Nanobody variants against a FeoA-like protein from Eubacteriales

Target sequence: MTLQNGEIGKYYQVTGLEMEGNLLQRLQALGLTVGTKIKVQNRKKDGAVIFKVRGTRLAVGKRIARQIEIEEAVEGGHENE

Starting nanobody (VHH) sequence: EVQLVESGGGLVQPGRSLTLSCAASGFTSSDYVMGWYRQAPGKQRELVAAIVDGYTNYADSVKGRFTISRDNAKNSIYLQMNSLRPEDTALYYCALAENVFSFSNPSLMDYWGQGTQVTVSS

Here is the predicted structure of the unmutated complex.
């Protein structure tokens, strides 16, 4: 599944990044790398996604959210402990 | 070319209100994020408020006093600033991001306006 399908309040683990070039480098420098846990904080259906990674809140549009592959993470890993 | 035009700055007394406006043009994406940043002399530029698909986010120092809003038909955002304080004195910038927006890192914004000065002084 992709970040475009992420549900508000749920935690996910990044499994892939399909973008290239400067955007990929920017996201990775902000801590968005394969294996990183993220939390979806807000979104509209079929719209931008607001999420938290390593304490930083980011927003991406739907095109980029579709390029971030995720899977559901085990709850209790980070902010809930 | 993307253009952002701010207006509404000025000199006001503490406790008063101002409304800033920013009109955007020249972009083609509907997925953009807009926000207000400010920079006081000798300080780094900081986020004041941002709006993403109706979701709003504010700096802690302005919560409860400032309100961001967006008019999609006019491609404009507004910042209602109430209960202004001397520490709100700064050059206020409108900014737009087309790819990724960080609520804490202004270096990710793609376009900036020229800035409008807000001075809060007796």
């Amino acid at each position: 599944m992709t970040l475009q399908n992420g549900e508000i309040g749920k935690y996910y683990q990044v499994t892939g990044l399909e973008m290239e070039g400067n955007l990929l480098q920017r996201l990775q420098a902000l801590g968005l790398t394969v294996g990183t846990k993220i939390k979806v904080q807000n979104r509209k259906k079929d719209g931008a996604v607001i999420f938290k990674v390593r304490g930083t809140r980011l927003a991406v549009g739907k095109r980029i959210a579709r390029q971030i592959e995720i899977e559901e993470a085990v709850e209790g890993g980070h902010e809930n402990e | 070319e993307v253009q952002l035009v701010e207006s509404g700055g000025g000199l006001v007394q503490p406790g008063r209100s101002l409304t800033l406006s920013c009109a955007a043009s020249g972009f083609t994406s509907s997925d953009y994020v807009m926000g207000w940043y400010r920079q006081a002399p000798g300080k780094q530029r900081e986020l004041v408020a941002a709006i993403v698909d109706g979701y709003t986010n504010y700096a802690d120092s302005v919560k409860g006093r400032f309100t961001i809003s967006r008019d999609n038909a006019k491609n404009s955002i507004y910042l209602q600033m109430n209960s202004l304080r001397p520490e709100d004195t700064a050059l206020y910038y409108c900014a737009l991001a087309e790819n990724v927006f960080s609520f804490s890192n202004p270096s990710l914004m793609d376009y900036w306006g020229q800035g409008t000065q807000v001075t809060v002084s007796s």

The target was a ferrous iron transporter FeoA-like domain-containing protein. Its site combined a helical patch around L23, R26, L27 and L30, strands carrying N42, K44, A48, I50 and R57 through V60, and the adjoining G61 to I64. Numbering is sequential along each chain and follows no antibody scheme.

All structures and binding outcomes here were predicted by a model, and none was measured in an assay. The variants form a ranked series, with each step compared against the parent sequence, meaning the best design up to that point.

Step 1 combined N57E in CDR2 with L108Y in CDR3, and the variant ranked higher. Binder N57 had hydrogen-bonded to target R57, and the negatively charged glutamate made this a salt bridge. Y108 kept the leucine's packing against target R26 and L30 and added a backbone hydrogen bond with R26. Either swap could have supplied the gain, and both were carried forward.

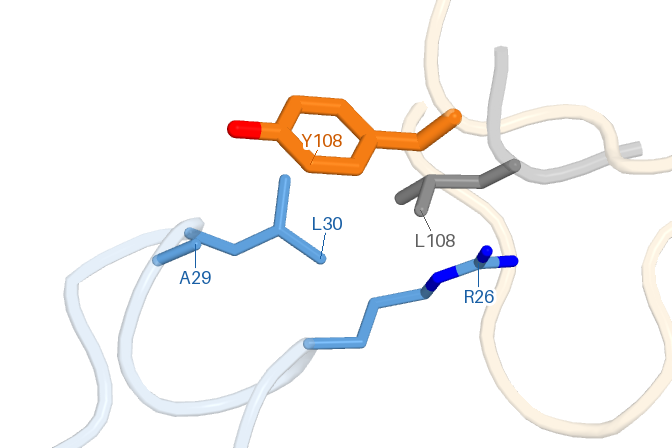
L108Y beside target R26, A29 and L30, with the old side chain gray, the new one orange and target residues blue. Dashes in these pictures mark polar contacts in a single prediction; only those that persist from model to model count as bonds in the text.

Step 2 tried F101Q and Y108R in CDR3 and was predicted to bind far worse. In the parent sequence, F101 had shared a backbone hydrogen bond with target A59, while Y108 lay against target R26 and L30. The variant could not be placed reliably, so its contacts offered no explanation for the cost of removing these rings.

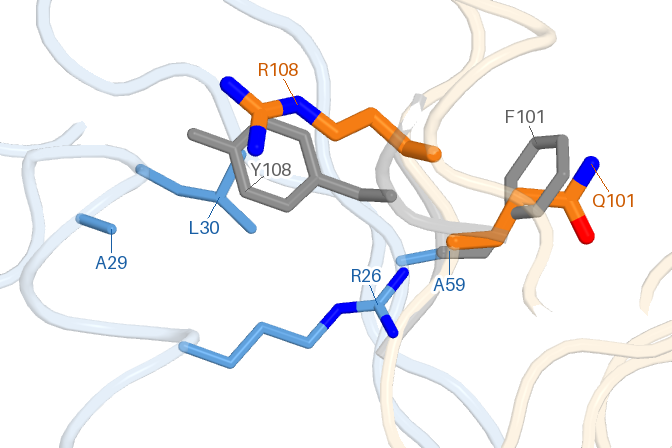
Y108R and F101Q with target R26, A29, L30 and A59.

In step 3, D31L in CDR1 and D53R in CDR2 were strongly disfavored by the calculation. D31 had formed a salt bridge with target R63, and D53 had contacted target G47, A48, G61 and the backbone of K62. No dependable pose emerged for the variant. Removing acids and adding a positive charge plausibly suited this basic patch poorly.

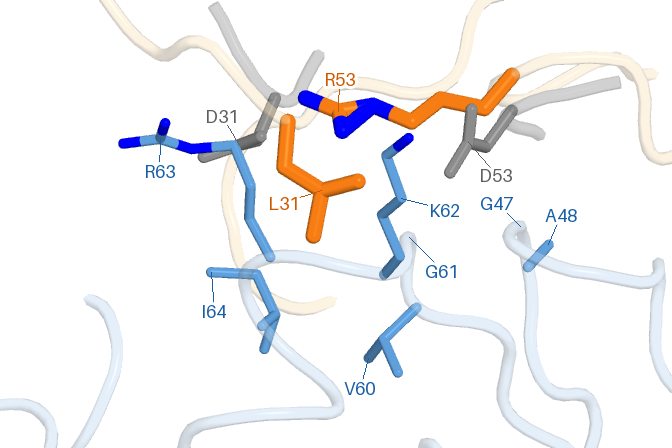
D53R and D31L laid onto the earlier design's pose, near target G47, A48 and V60 through I64.

Step 4, N99D with F101L in CDR3, was predicted to bind more tightly. D99 retained the asparagine's contact with target L23, reached target I64 and formed a salt bridge with target R26. L101 preserved the main-chain bond to target A59, which needed no ring. Binder D53 also gained a salt bridge with target K62, so better charge pairing may have helped. Both swaps entered the parent sequence.

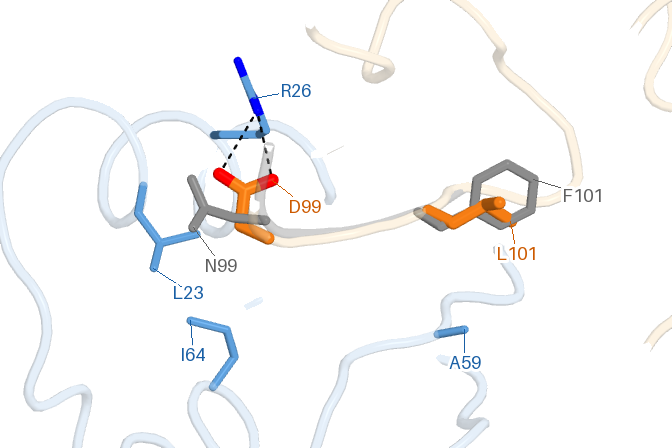
N99D and F101L with target L23, R26, A59 and I64.

Step 5 introduced S29K and V33F in CDR1 and ranked far higher. Neither original residue had touched the target consistently. K29 only grazed target R63, whereas F33 settled against target A48, A59 and V60. The larger ring probably covered a nonpolar surface beyond valine's reach, although the swaps were not tested separately. Both were kept.

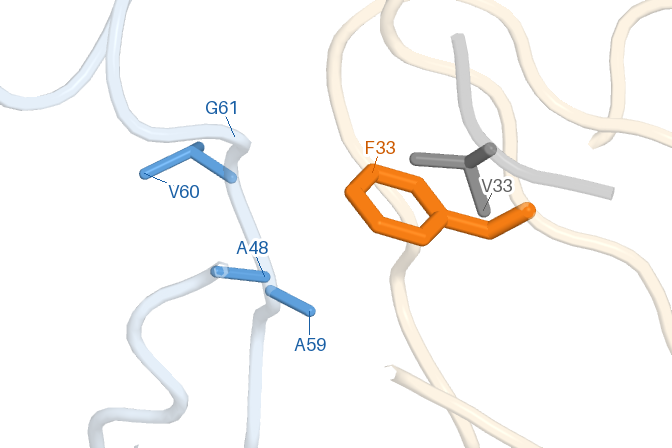
V33F beside target A48, A59, V60 and G61.

Step 6 paired D31H with Y55V in CDR2, and predicted binding was much weaker. D31 had rested on target G61 and formed a salt bridge with target R63, but histidine found no lasting contact. V55 still met target N42 and I50, as the tyrosine had. Binder D99 also lost the salt bridge it made with target R63 in this parent sequence, suggesting that poorer charge pairing contributed.

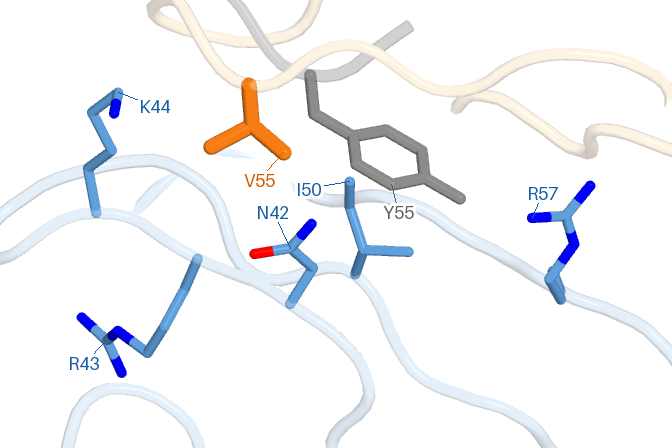
Y55V among target N42, R43, K44, I50 and R57.

In step 7, Y55S and Y108E ranked far lower. The small serine touched target K44 but gave up the tyrosine's packing on target N42 and I50. E108 stayed against target L30 and formed a salt bridge and a backbone hydrogen bond with target R26. These polar gains apparently could not make up for the lost aromatic surfaces.

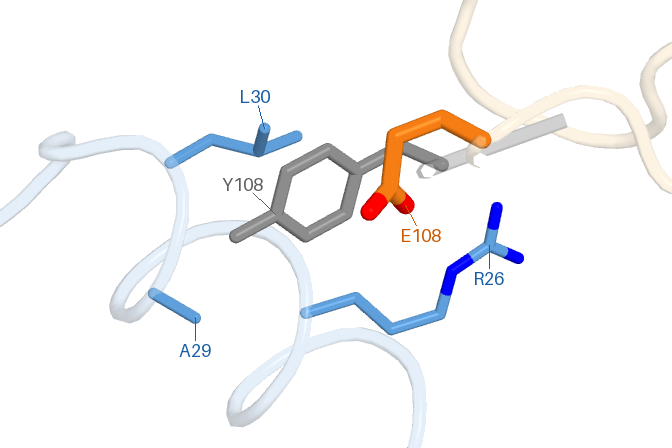
Y108E beside target R26, A29 and L30.

Step 8 made the swaps Y55M and L101Y, which the calculation disfavored. The flexible methionine kept contact with target N42 and I50 and spread onto R43, K44 and A48, while Y101 held the backbone bond to target A59. However, binder D31 left target G61 and binder F33 left target A48. Wider contact in one place may have come with a poorer fit nearby.

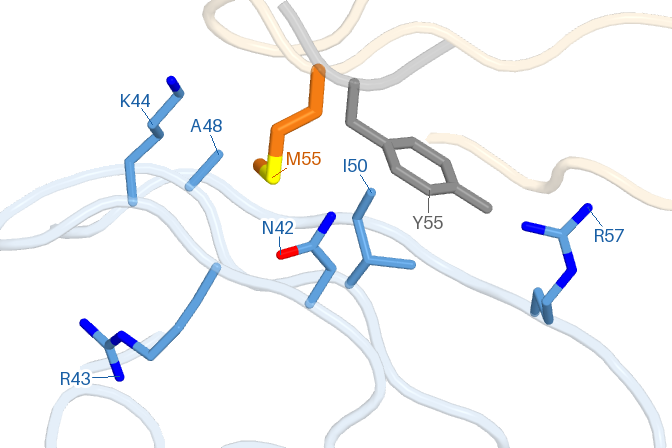
Y55M among target N42, R43, K44, A48, I50 and R57.

Step 9, D53E with F103E in CDR3, was predicted to bind much more weakly. D53 had made backbone-mediated hydrogen bonds with target K44 and A48, whereas the longer glutamate merely brushed target D46. E103 kept the backbone bond and packing with target R57 and added a salt bridge, but lost the ring's contacts with target I50, L58 and A59. A charge was probably a poor substitute on that hydrophobic surface.

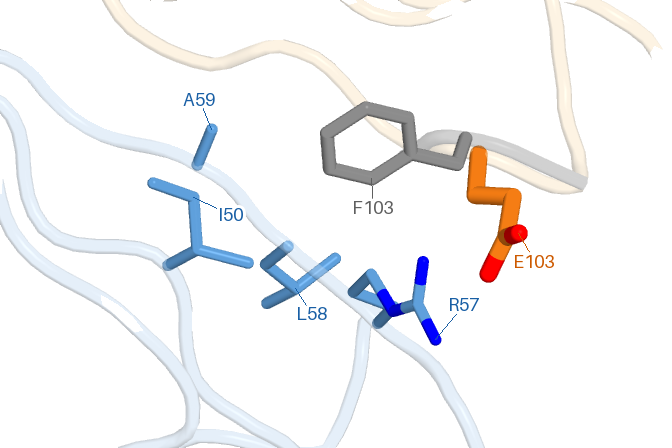
F103E with target I50, R57, L58 and A59.

With V52F in CDR2 and Y108L, step 10 ranked far below the parent sequence. V52 had fitted against target I50 and A59, but phenylalanine met only I50, perhaps because it was too bulky to sit in the same place. L108 touched target R26 and L30 as the tyrosine had, though binder V100 lost contact with target L30.

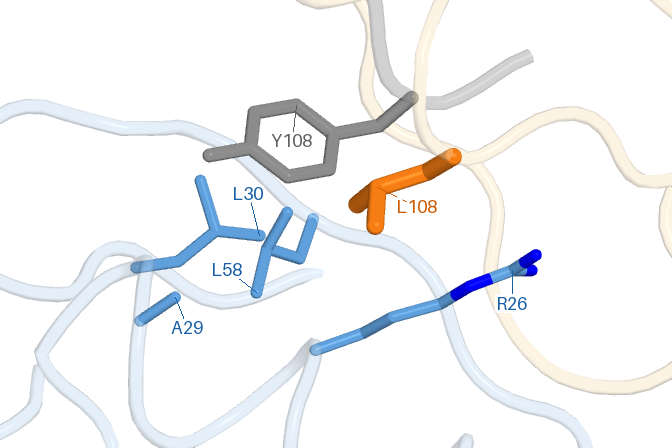
Y108L beside target R26, A29, L30 and L58.

Step 11 tested D99E and L101P, and the calculation strongly disfavored the pair. E99 reproduced the aspartate's packing on target L23 and I64 and its salt bridge with target R63. P101 retained the backbone bond to target A59 and added packing on target L27 and L30. These local contacts did not explain the drop. Binder V52 came away from target I50 and A59, however, so the rigid proline may have shifted the wider fit.

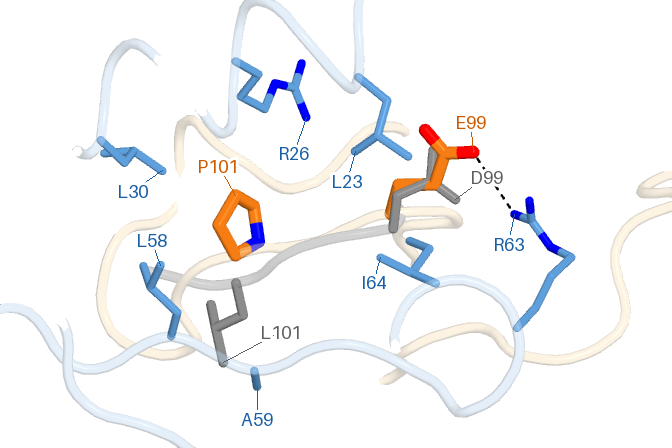
D99E and L101P with target L23, R26, L30, L58, A59, R63 and I64.

Step 12 applied D99N and L101F and was predicted to bind better. N99 touched target L23 but gave up target I64 and the salt bridge with target R63, while F101 kept the backbone bond to target A59. Elsewhere, binder Y55 gained a hydrogen bond to target R57, though the contacts did not clearly explain the result. These swaps reversed step 4, suggesting that their value depended on the background, which now included K29 and F33. Both were carried forward.

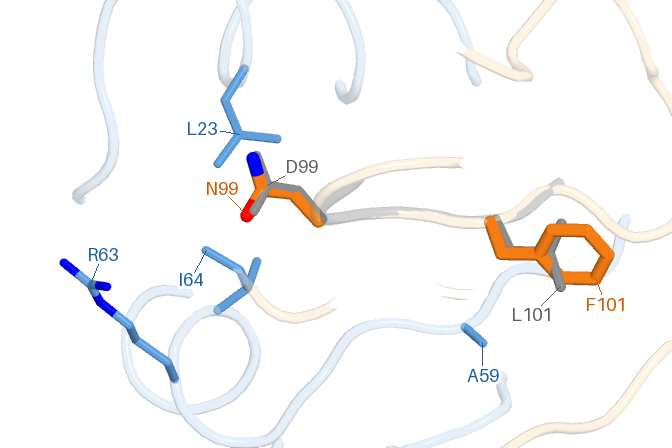
D99N and L101F with target L23, A59, R63 and I64.

In step 13, D53P with Y108R ranked lower. Proline touched target G47 and replaced the aspartate's hydrogen bond to target A48 with one between the backbones. R108 kept the backbone bond with target R26 and the contact with target L30, but no longer packed against R26, possibly because the like charges repelled. Binder F33 also slipped off target A48 and A59.

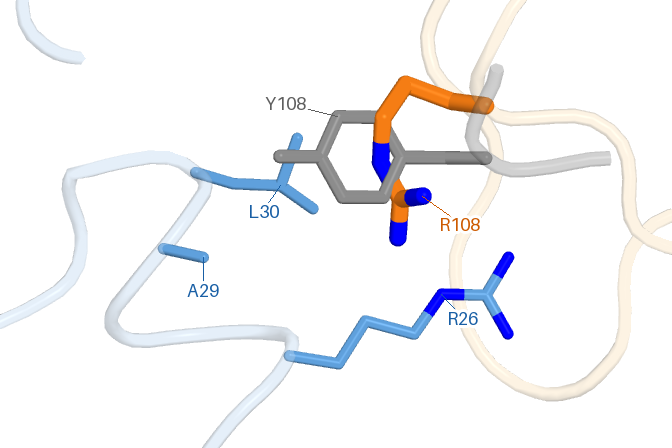
Y108R beside target R26, A29 and L30.

Step 14 combined Y55L and Y108E, giving weaker predicted binding. Leucine lay against target N42, R43, K44 and I50 but lacked a hydroxyl to maintain the tyrosine's hydrogen bond with target R57. E108 again exchanged packing on target R26 for a salt bridge, and binder F33 lost target A48. As in step 7, the cost could not be divided between the tyrosines.

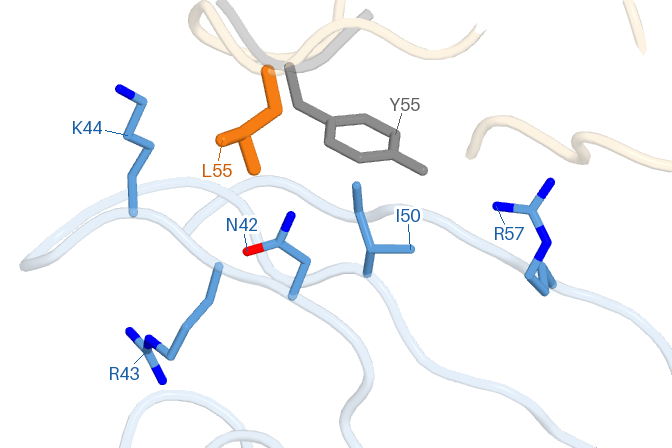
Y55L among target N42, R43, K44, I50 and R57.

Step 15, V52W with S102Q in CDR3, was heavily disfavored by the calculation. Tryptophan kept target I50 but traded target A59 for A48. S102 had only skimmed target L30, R57 and L58, whereas glutamine pressed against L30, T56 and L58. Meanwhile, binder D53 and Y55 lost their hydrogen bonds to target A48 and R57, respectively. The added bulk may have displaced these neighbors.

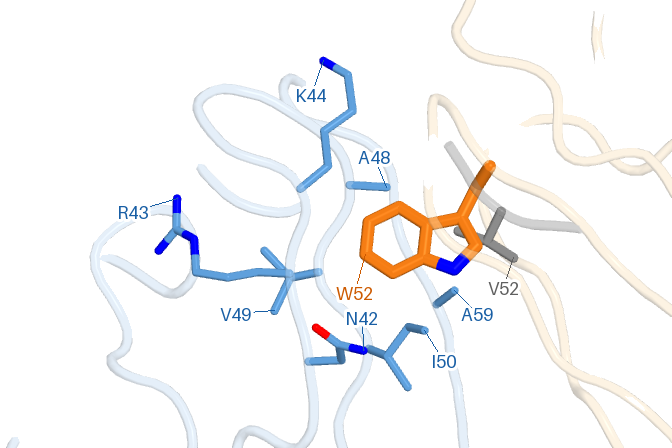
V52W with target N42 through K44, A48 through I50, and A59.

Step 16 brought in D53S and Y108L and was predicted to bind far worse. Serine touched target K44 and hydrogen-bonded to target D46, abandoning the aspartate's bond to the backbone of target A48. Leucine remained against target R26 and L30 without the backbone bond to R26. The bond between binder Y55 and target R57 also disappeared, so several small losses may have added up.

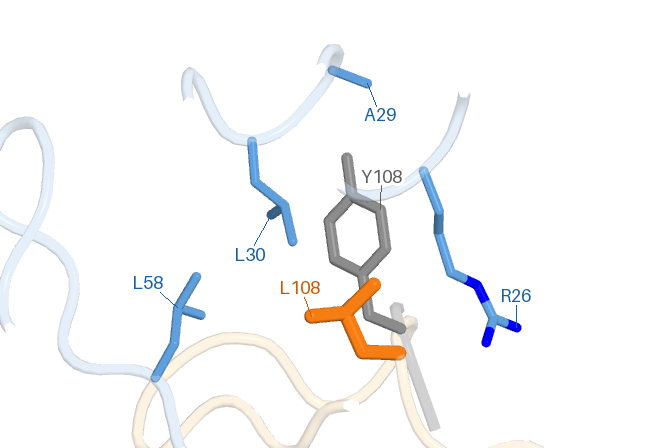
Y108L with target R26, A29, L30 and L58.

In step 17, F33M and S102D ranked much lower. Methionine retained the ring's contacts with target A59 and V60 but missed A48. D102 replaced the serine's light contacts with packing on target L58, putting a charge against a hydrophobic side chain. Binder V52 also lost target I50. Either reduced nonpolar coverage or the poorly matched acid could have been responsible.

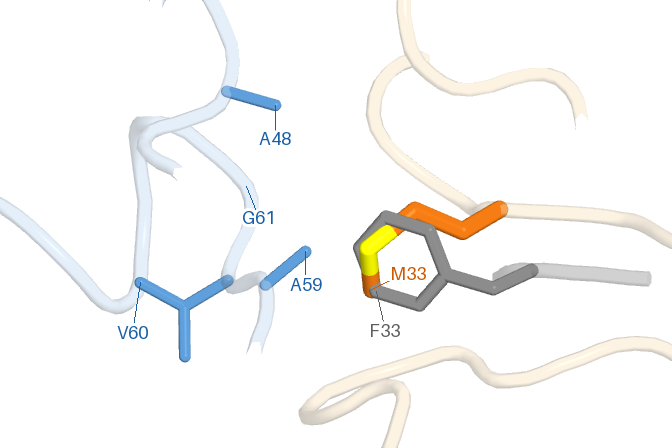
F33M beside target A48, A59, V60 and G61.

The best design overall came from step 12. It differed from the start by S29K, V33F, N57E and L108Y, ranked far higher than the start and had a confidently predicted interface.

Final sequence: EVQLVESGGGLVQPGRSLTLSCAASGFTKSDYFMGWYRQAPGKQRELVAAIVDGYTEYADSVKGRFTISRDNAKNSIYLQMNSLRPEDTALYYCALAENVFSFSNPSYMDYWGQGTQVTVSS

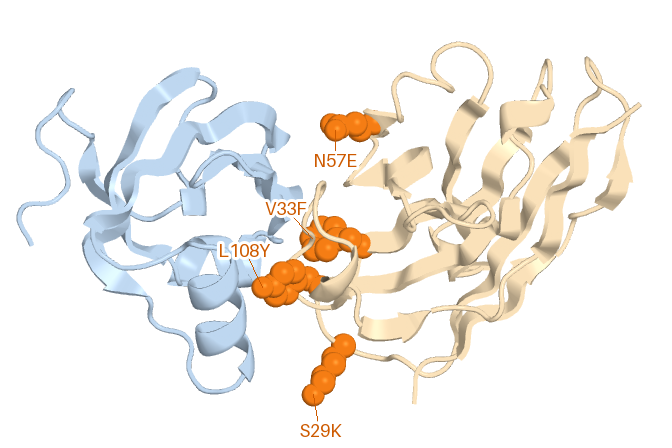
The whole final complex, with the target pale blue, the binder pale orange and side chains that differ from the start as orange spheres.

Taken together, the predictions favored a binder that covered the target's strands with well-sized hydrophobic side chains. Binder F33 lay over target A48, A59 and V60, the compact V52 met target I50 and A59, and F103 covered target I50, R57 and L58. The backbones of binder positions 101 and 103 bonded to target A59 and R57, with phenylalanine or leucine at 101 and asparagine or aspartate at 99 favored according to context. On the helical patch, binder V100 and the aromatic Y108 packed around target R26 and L30.

Around this core, the favored design placed binder E57 against target R57 and binder D110 against target R26. It kept short acids at binder positions 31 and 53, near target G61 and A48, and a tyrosine at 55 that could both pack and hydrogen-bond. Because swaps came in pairs, these single-position preferences remained inferences. The predictions argued against bulky rings at binder position 52, larger or charged residues at 102, proline at 101, replacing D31 or D53, and giving up the aromatics at 33, 55, 103 or 108, even where a salt bridge was gained in exchange.